# Mutating a minibinder against DNA-3-methyladenine glycosylase I

Target, the bacterial repair enzyme DNA-3-methyladenine glycosylase I: MSRQESFSAVYQRASDRKGGDEGLESLLPNSNSNLSLDDIGQYSDAQLLSEMSKKVFQSGFVWRIVENKWPAYEKAFFNFEPMKVLMLSPEQLHDRASDATLIRHMKKTMAIYDNALMIQDIAREHGSLAEFIANWPGEDITGLWAQLKRRGTRLGGNTGPYFLRAMGKDTFLLTGDVQAYMKAHKLVDFGFSSKSGLKQVQAVFNGWQQESGRSFADISRILAYGVGDNRV

Starting binder, 76 residues: MLTEEERKEKRQLKIDEKALKEGWKIQDELDNDDVPLLSAVVIEEDGQNYVIYKFEVIDGDDVSIIIVKVPLNEDD

The two are predicted to dock like this:
């Protein structure tokens, strides 16, 4: 017997709170631009390092300020070509972390270098980071989150998922609202930081995707609208 | 002379910039980057505007709230 409610029930709850089906649907227009596996697989390492680094600074909540600074980052970090980024000395990295034309944040600046190392390591193992992401099965997307968190720097929490969405890879989020829902409905027997707990979350989302045909991004957003106040 | 729309946009940019600074500070102090911003509400006290930021901190199974009150100067 499934412990999860049908997605139609999840949808109805969100619909009731957001002005009916039309109101709810108007709130979902953004990240439905998921890309095909071929398109994701064609990203360069430089494109991936750039977006990854941008998400580290954006922290998932205020993106415009970082977007405005990004042309200066492209110049300072050699258009994010990993081989060139890795030629920076510790002193040169420190100088960039102190540069007033950029963002003065030492740890997030160092993450650019560390994640360039990760990209090289993954490329040796899998051909490219782009192929690694593209070929990761959606029904195990939380496994990809774990890879980014373990192997990367400052890519834990929702930062990894935000990066994946920006690159067109479909994913849900494990926000406070999603966790609260999972606990209230007794859908997870283990902690959300555990592999077993994430497998249970993944299985719930897989079931809803199979039922609805919707992207994980839409499912995640609809779930959150039915649980709490998501206005910012 | 700024239009009403330009004034609102300039104000929002200040609110956004302060949100980043406060969020990054929390992230660094807690060594935890999973600190989403839930709301930013402008209030007035004794003729001074403030922004009340509400941040969520997600640390494994622990979800908590941090509230930060920051002065907002609109006289630029």
């Amino acid at each position: 017997m499934s412990r999860q409610e049908s997605f139609s029930a999840v949808y109805q709850r969100a619909s009731d709170r957001k002005g009916g089906d039309e109101g709810l649907e108007s709130l979902l227009p953004n990240s439905n631009s998921n890309l095909s596996l071929d398109d994701i697989g064609q990203y360069s390492d430089a494109q991936l390092l750039s977006e990854m680094s941008k998400k580290v600074f954006q922290s998932g909540f205020v993106w415009r300020i970082v977007e405005n600074k990004w042309p200066a980052y492209e110049k300072a970090f050699f258009n994010f070509e990993p081989m060139k980024v890795l030629m920076l000395s510790p002193e040169q990295l420190h100088d960039r972390a102190s540069d007033a034309t950029l963002i003065r944040h030492m740890k997030k600046t160092m993450a650019i270098y560390d994640n360039a190392l990760m990209i090289q390591d993954i490329a040796r193992e899998h051909g490219s980071l782009a192929e690694f992401i593209a070929n990761w099965p959606g029904e195990d997307i939380t496994g990809l989150w774990a890879q980014l968190k373990r192997r990367g720097t400052r890519l834990g929490g929702n930062t990894g998922p935000y990066f994946l969405r920006a690159m067109g890879k479909d994913t849900f989020l494990l926000t406070g609202d999603v966790q609260a829902y999972m606990k209230a409905h007794k859908l997870v027997d283990f902690g959300f930081s555990s592999k077993s707990g994430l497998k249970q979350v993944q299985a719930v989302f897989n079931g809803w995707q199979q039922e609805s045909g919707r992207s994980f991004a839409d499912i995640s957003r609809i779930l959150a609208y039915g649980v709490g106040d998501n206005r910012v | 002379m700024l239009t009403e729309e330009e004034r609102k946009e300039k104000r929002q940019l200040k609110i956004d910039e302060k949100a980043l600074k406060e969020g990054w500070k929390i992230q660094d102090e807690l060594d935890n980057d999973d600190v989403p911003l839930l709301s930013a509400v402008v209030i007035e006290e004794d003729g001074q505007n403030y922004v009340i930021y509400k941040f969520e901190v997600i640390d494994g199974d622990d979800v908590s709230i941090i509230i930060v009150k920051v002065p907002l100067n609109e006289d630029d």

Every structure and effect on binding described here came from computation, not experiment.

At the start, the binder's first helix lay against target Phe61, Val62 and Ile65 and reached toward target His105 and Lys108. Its strands also covered target Phe61, while its loops met target Arg154, Asn158 and Phe192. Each trial made one binder mutation in the working design, meaning the best design up to that point.

## Trial 1: p.Asp33Trp

Judged against the working design, the p.Asp33Trp variant's predicted hold was far looser. Binder Asp33, in a loop, had formed a salt bridge with target Arg154, whereas the variant could not be placed reliably. Trading that charge pair for a bulky neutral ring was a plausible cause.

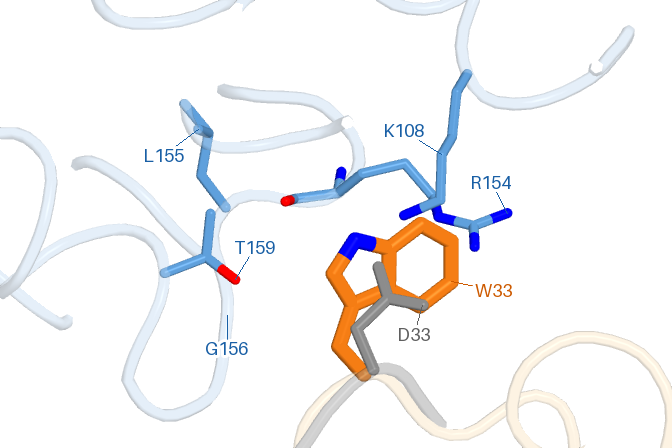
Mutation p.Asp33Trp overlaid on the earlier pose, with the old side chain gray, the new one orange, and target residues including Lys108 and Arg154 blue. The close-ups each come from a single predicted structure, whose polar contacts are dashed; a bond that most other predictions lack is treated as absent in the text.

## Trial 2: p.Leu13Phe

Swapping in p.Leu13Phe left a much weaker predicted binder. Leu13, on the binder's helix, had rested against target Arg64, and no dependable binding position emerged with phenylalanine. A rigid ring may have fitted the arginine's side chain less well.

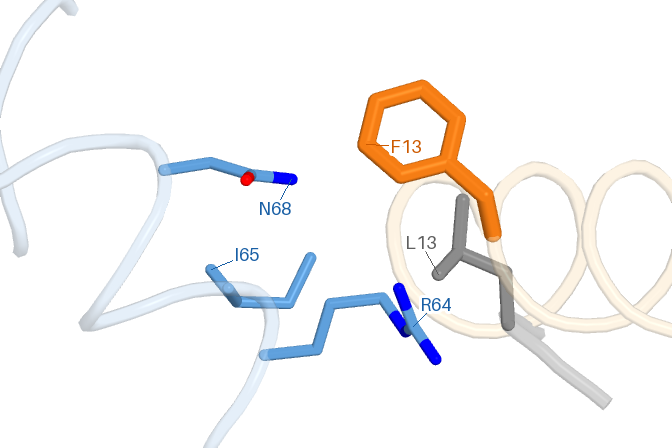
Mutation p.Leu13Phe beside target Arg64, Ile65 and Asn68.

## Trial 3: p.Gln27Glu

The computed outcome of p.Gln27Glu was strongly negative for binding. From the helix, binder Gln27 had hydrogen-bonded to target Ser59 and Lys108; the variant's placement was uncertain. Glutamate keeps glutamine's shape but cannot donate a hydrogen bond, which may have outweighed any attraction to the lysine.

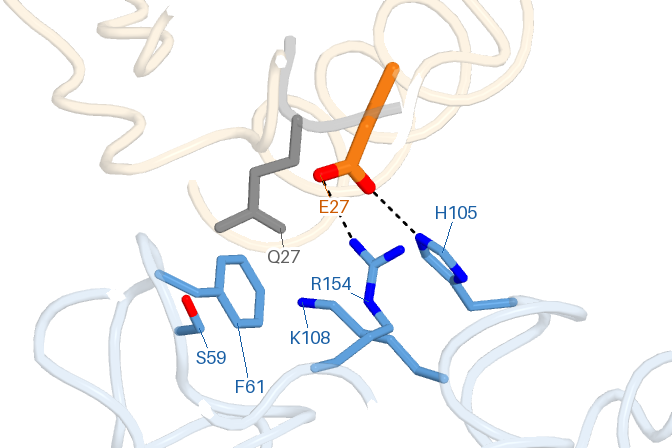
Mutation p.Gln27Glu near target Ser59, Phe61 and Lys108.

## Trial 4: p.Leu37Trp

The p.Leu37Trp variant was modelled to engage the target far less strongly than the working design. Leu37, in the binder's first strand, had packed against target Phe61. Tryptophan yielded no trustworthy complex, perhaps because it was too large for the space.

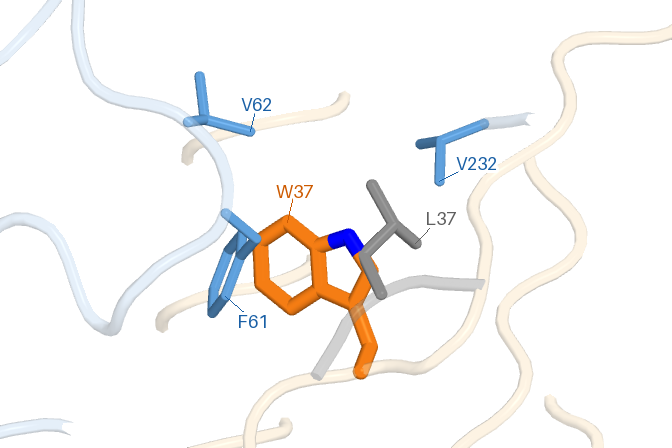
Mutation p.Leu37Trp overlaid on the earlier pose, with target Phe61, Val62 and Val232.

## Trial 5: p.Asp61Leu

The predicted affinity with p.Asp61Leu trailed that of the working design. Binder Asp61, in a loop, had touched target Gly191 and hydrogen-bonded to the backbone of target Phe192. The new contacts were uncertain, but leucine's side chain cannot form such a bond, a likely reason for the loss.

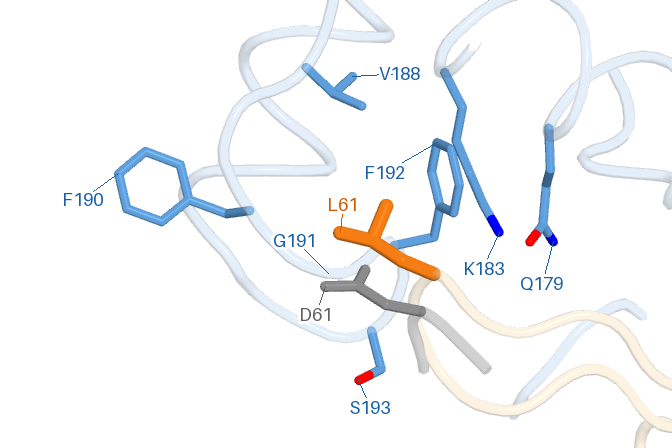
Mutation p.Asp61Leu near target Lys183, Gly191 and Phe192.

## Trial 6: p.Gln27Lys

Beside the working design, p.Gln27Lys had a far looser computed grip. Binder Gln27's hydrogen bonds to target Ser59 and Lys108 gave way to an ill-defined complex. Since both charges fared badly here, the neutral amide's ability to donate and accept hydrogen bonds probably mattered.

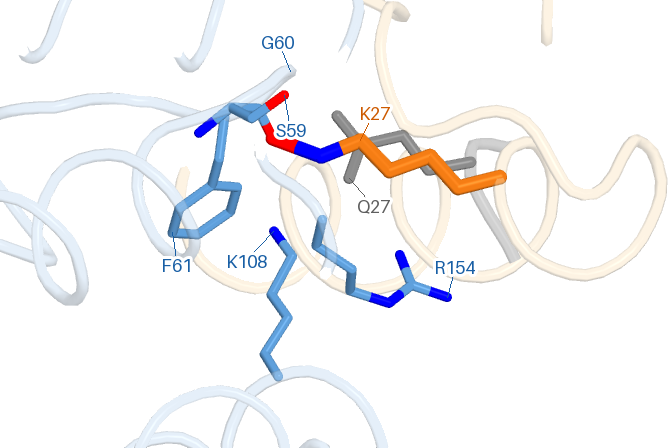
Mutation p.Gln27Lys near target Ser59, Lys108 and Arg154.

## Trial 7: p.Leu38Ile

Introducing p.Leu38Ile was predicted to weaken binding greatly. Binder Leu38, in the first strand, had made no lasting contact with the target, and the variant had no reliable placement. The contacts did not explain this result.

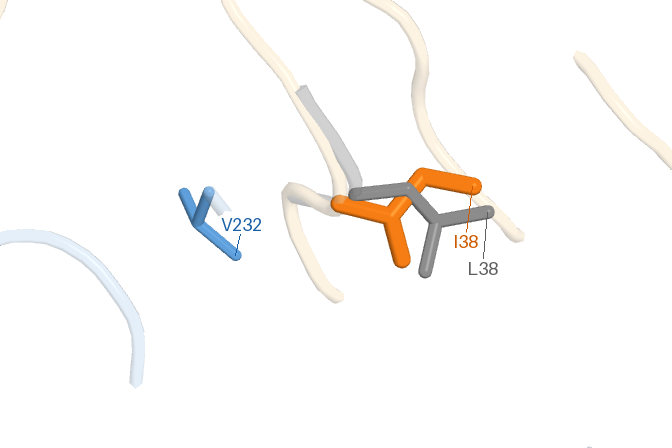
Mutation p.Leu38Ile overlaid on the earlier pose, with target Val232.

## Trial 8: p.Trp24Tyr

Computed against the working design, p.Trp24Tyr was strongly positive for binding. Trp24, on the binder's helix, had hydrogen-bonded to the backbone of target Phe57 and packed against target Phe57, Ile103, His105 and Lys108. Tyrosine kept the bond and all but the Phe57 packing.

Elsewhere, binder Leu13 left target Arg64, binder Asp28 lost its salt bridge to target Arg154, and binder Asp34 left target Gly157. The contacts alone therefore did not explain the gain, although a smaller aromatic donor may have settled more easily into the site. The mutation was carried forward.

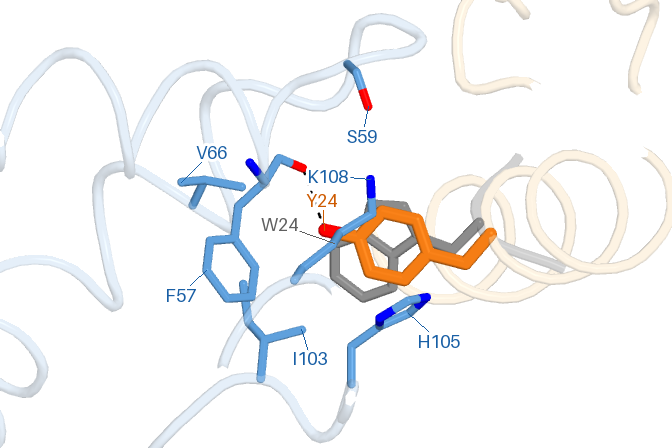
Mutation p.Trp24Tyr among target Phe57, Ile103, His105 and Lys108.

## Trial 9: p.Asp16Pro

The p.Asp16Pro variant was predicted to engage the target much less strongly than the new working design. Binder Asp16 had lain against target Val62 and Ile65 and formed a salt bridge with target Arg64. Proline gave no credible complex; it removed the charge and, lacking a backbone amide hydrogen, probably disturbed the helix.

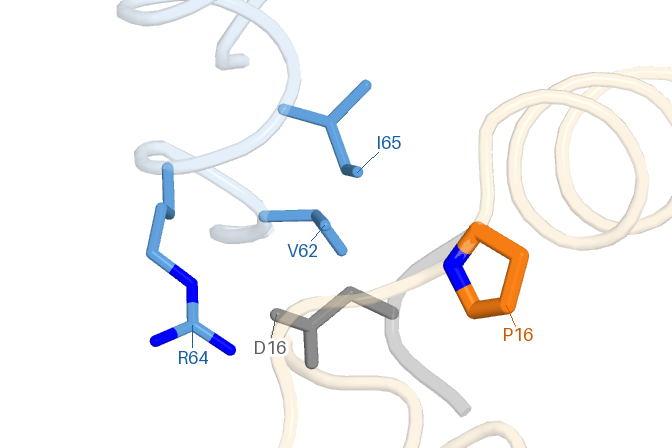
Mutation p.Asp16Pro overlaid on the earlier pose, with target Val62, Arg64 and Ile65.

## Trial 10: p.Glu17Lys

The expected affinity with p.Glu17Lys fell far below the working design's. Glu17, on the binder's helix, had only grazed target Ile65. Lysine found no consistent partner, and the binder sat differently on the target. The charge reversal may have driven that shift, since so light a contact explained little.

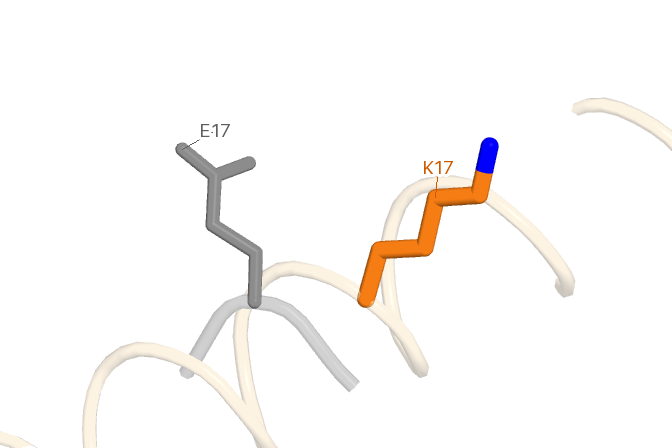
Mutation p.Glu17Lys with the old binder overlaid on the new pose and no target residue close enough to draw.

## Trial 11: p.Leu20Tyr

Relative to the working design, the modelled hold of p.Leu20Tyr was much looser. From the helix, binder Leu20 had lightly brushed target Phe57, Ile65 and Ile103; the variant's position was unresolved. A larger ring with a polar tip may have suited these hydrophobic surroundings poorly.

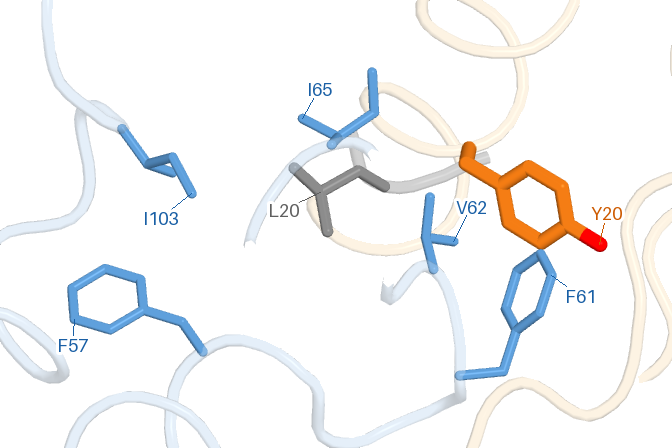
Mutation p.Leu20Tyr overlaid on the earlier pose, with target Phe57, Phe61, Ile65 and Ile103.

## Trial 12: p.Asp34Asn

Substituting p.Asp34Asn produced a far weaker predicted binder. The binder's loop residue Asp34 had hydrogen-bonded to target Asn158, and asparagine left the complex in doubt. Because the two side chains are similar in size, the charge or its strength as a hydrogen-bond acceptor probably mattered.

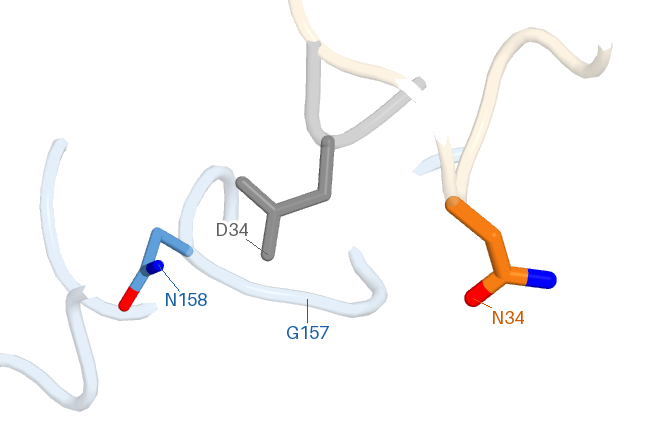
Mutation p.Asp34Asn overlaid on the earlier pose, with target Gly157 and Asn158.

## Trial 13: p.Pro36Ser

For p.Pro36Ser, the computed effect on binding was sharply negative. Binder Pro36, in the first strand, had just skimmed target Gly60, and the variant could not be positioned with confidence. Serine may have given up proline's rigidity without offering anything in return.

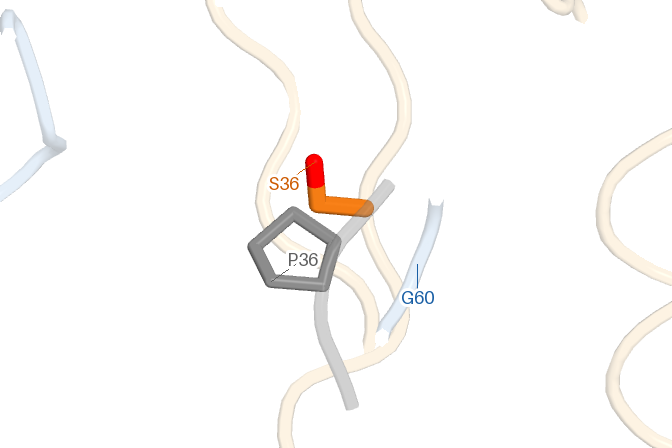
Mutation p.Pro36Ser overlaid on the earlier pose, with target Gly60.

## Trial 14: p.Pro36Glu

The p.Pro36Glu variant was modelled to engage the target more strongly than the working design. Where binder Pro36 had scarcely reached target Gly60, glutamate hydrogen-bonded to target Asn158 and Tyr162 and packed against the latter. Given serine's result, the benefit probably came from the longer, acidic side chain rather than from removing proline.

Binder Leu13 and Asp34 regained their packing against target Arg64 and Gly157, respectively, and binder Val35 met target Phe61. In exchange, binder Asp33 lost a salt bridge to target Lys108, and binder Asp34 lost its bond to target Asn158. The mutation joined p.Trp24Tyr in the working design.

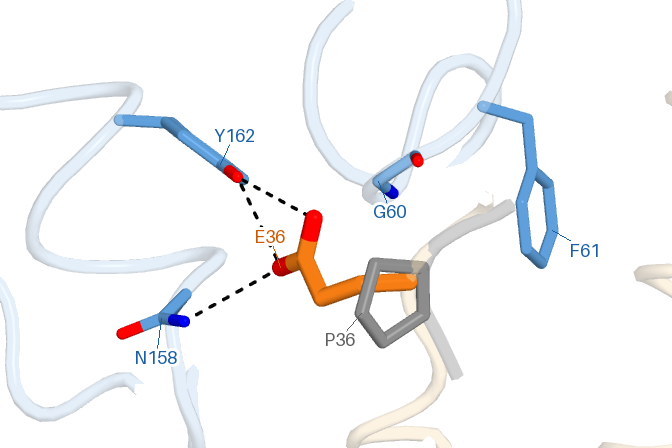
Mutation p.Pro36Glu near target Gly60, Phe61, Asn158 and Tyr162.

## Trial 15: p.Gln27Glu

The predicted affinity with p.Gln27Glu lagged far behind that of the updated working design. Binder Gln27 had by now added packing against target Phe61 to its bonds with target Ser59 and Lys108. Glutamate again gave no convincing complex, reinforcing the inference that the amide mattered.

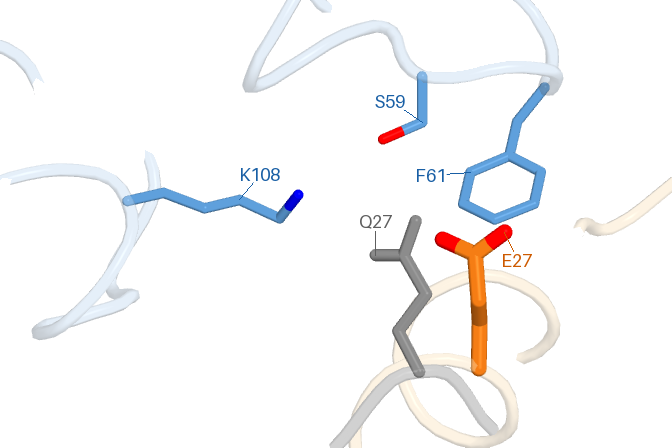
Mutation p.Gln27Glu overlaid on the earlier pose, with target Ser59, Phe61 and Lys108.

## Trial 16: p.Tyr24Glu

Judged against the working design, p.Tyr24Glu had a far looser predicted hold. Binder Tyr24 had bonded to the backbone of target Phe57 and nestled among target Phe57, Phe61, Ile103, His105 and Lys108. The variant's placement was unreliable, suggesting that a negative charge near the lysine could not replace an aromatic ring and its donor group.

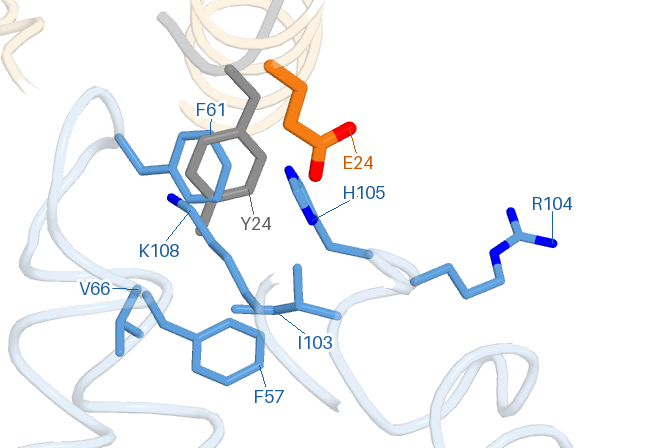
Mutation p.Tyr24Glu among target Phe57, Phe61, Ile103, His105 and Lys108.

## The final design: p.Trp24Tyr and p.Pro36Glu

The best design carried p.Trp24Tyr and p.Pro36Glu. Its interface was confidently modelled, and its predicted binding was far better than the starting design's.

Final sequence: MLTEEERKEKRQLKIDEKALKEGYKIQDELDNDDVELLSAVVIEEDGQNYVIYKFEVIDGDDVSIIIVKVPLNEDD

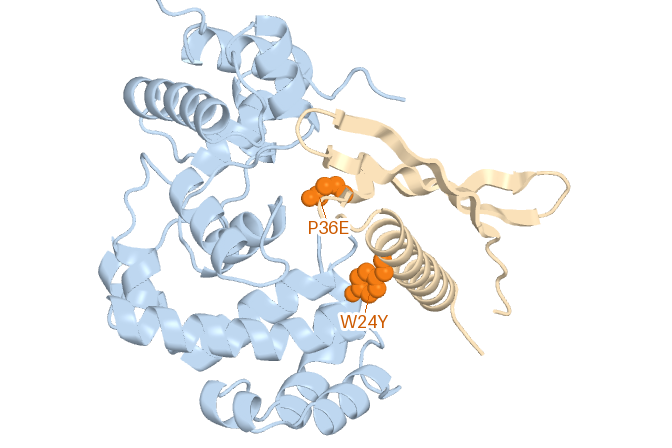
The whole final complex, with the target pale blue, the binder pale orange, and the side chains from p.Trp24Tyr and p.Pro36Glu as orange spheres.

## What this target wants from a binder

The predictions favored a hydrophobic cover over target Phe61, supplied by binder Leu20, Val35, Leu37 and Phe55. Beside it, they preferred tyrosine at binder position 24, combining aromatic packing with a bond to the backbone of target Phe57, and neutral glutamine at position 27, bridging target Ser59 and Lys108.

Around that core, they favored acidic binder residues: Asp16 near target Arg64, Asp33 at target Arg154, Asp34 at target Gly157, Glu36 reaching target Asn158 and Tyr162, and Asp61 at the backbone of target Phe192.

They disfavored aromatic replacements for binder leucines 13, 20 and 37, either charge at position 27, glutamate at 24, serine at 36, proline at 16 and loss of the loop aspartates. Even binder Glu17 and Leu38, with little or no target contact, were better kept than replaced with lysine and isoleucine, respectively.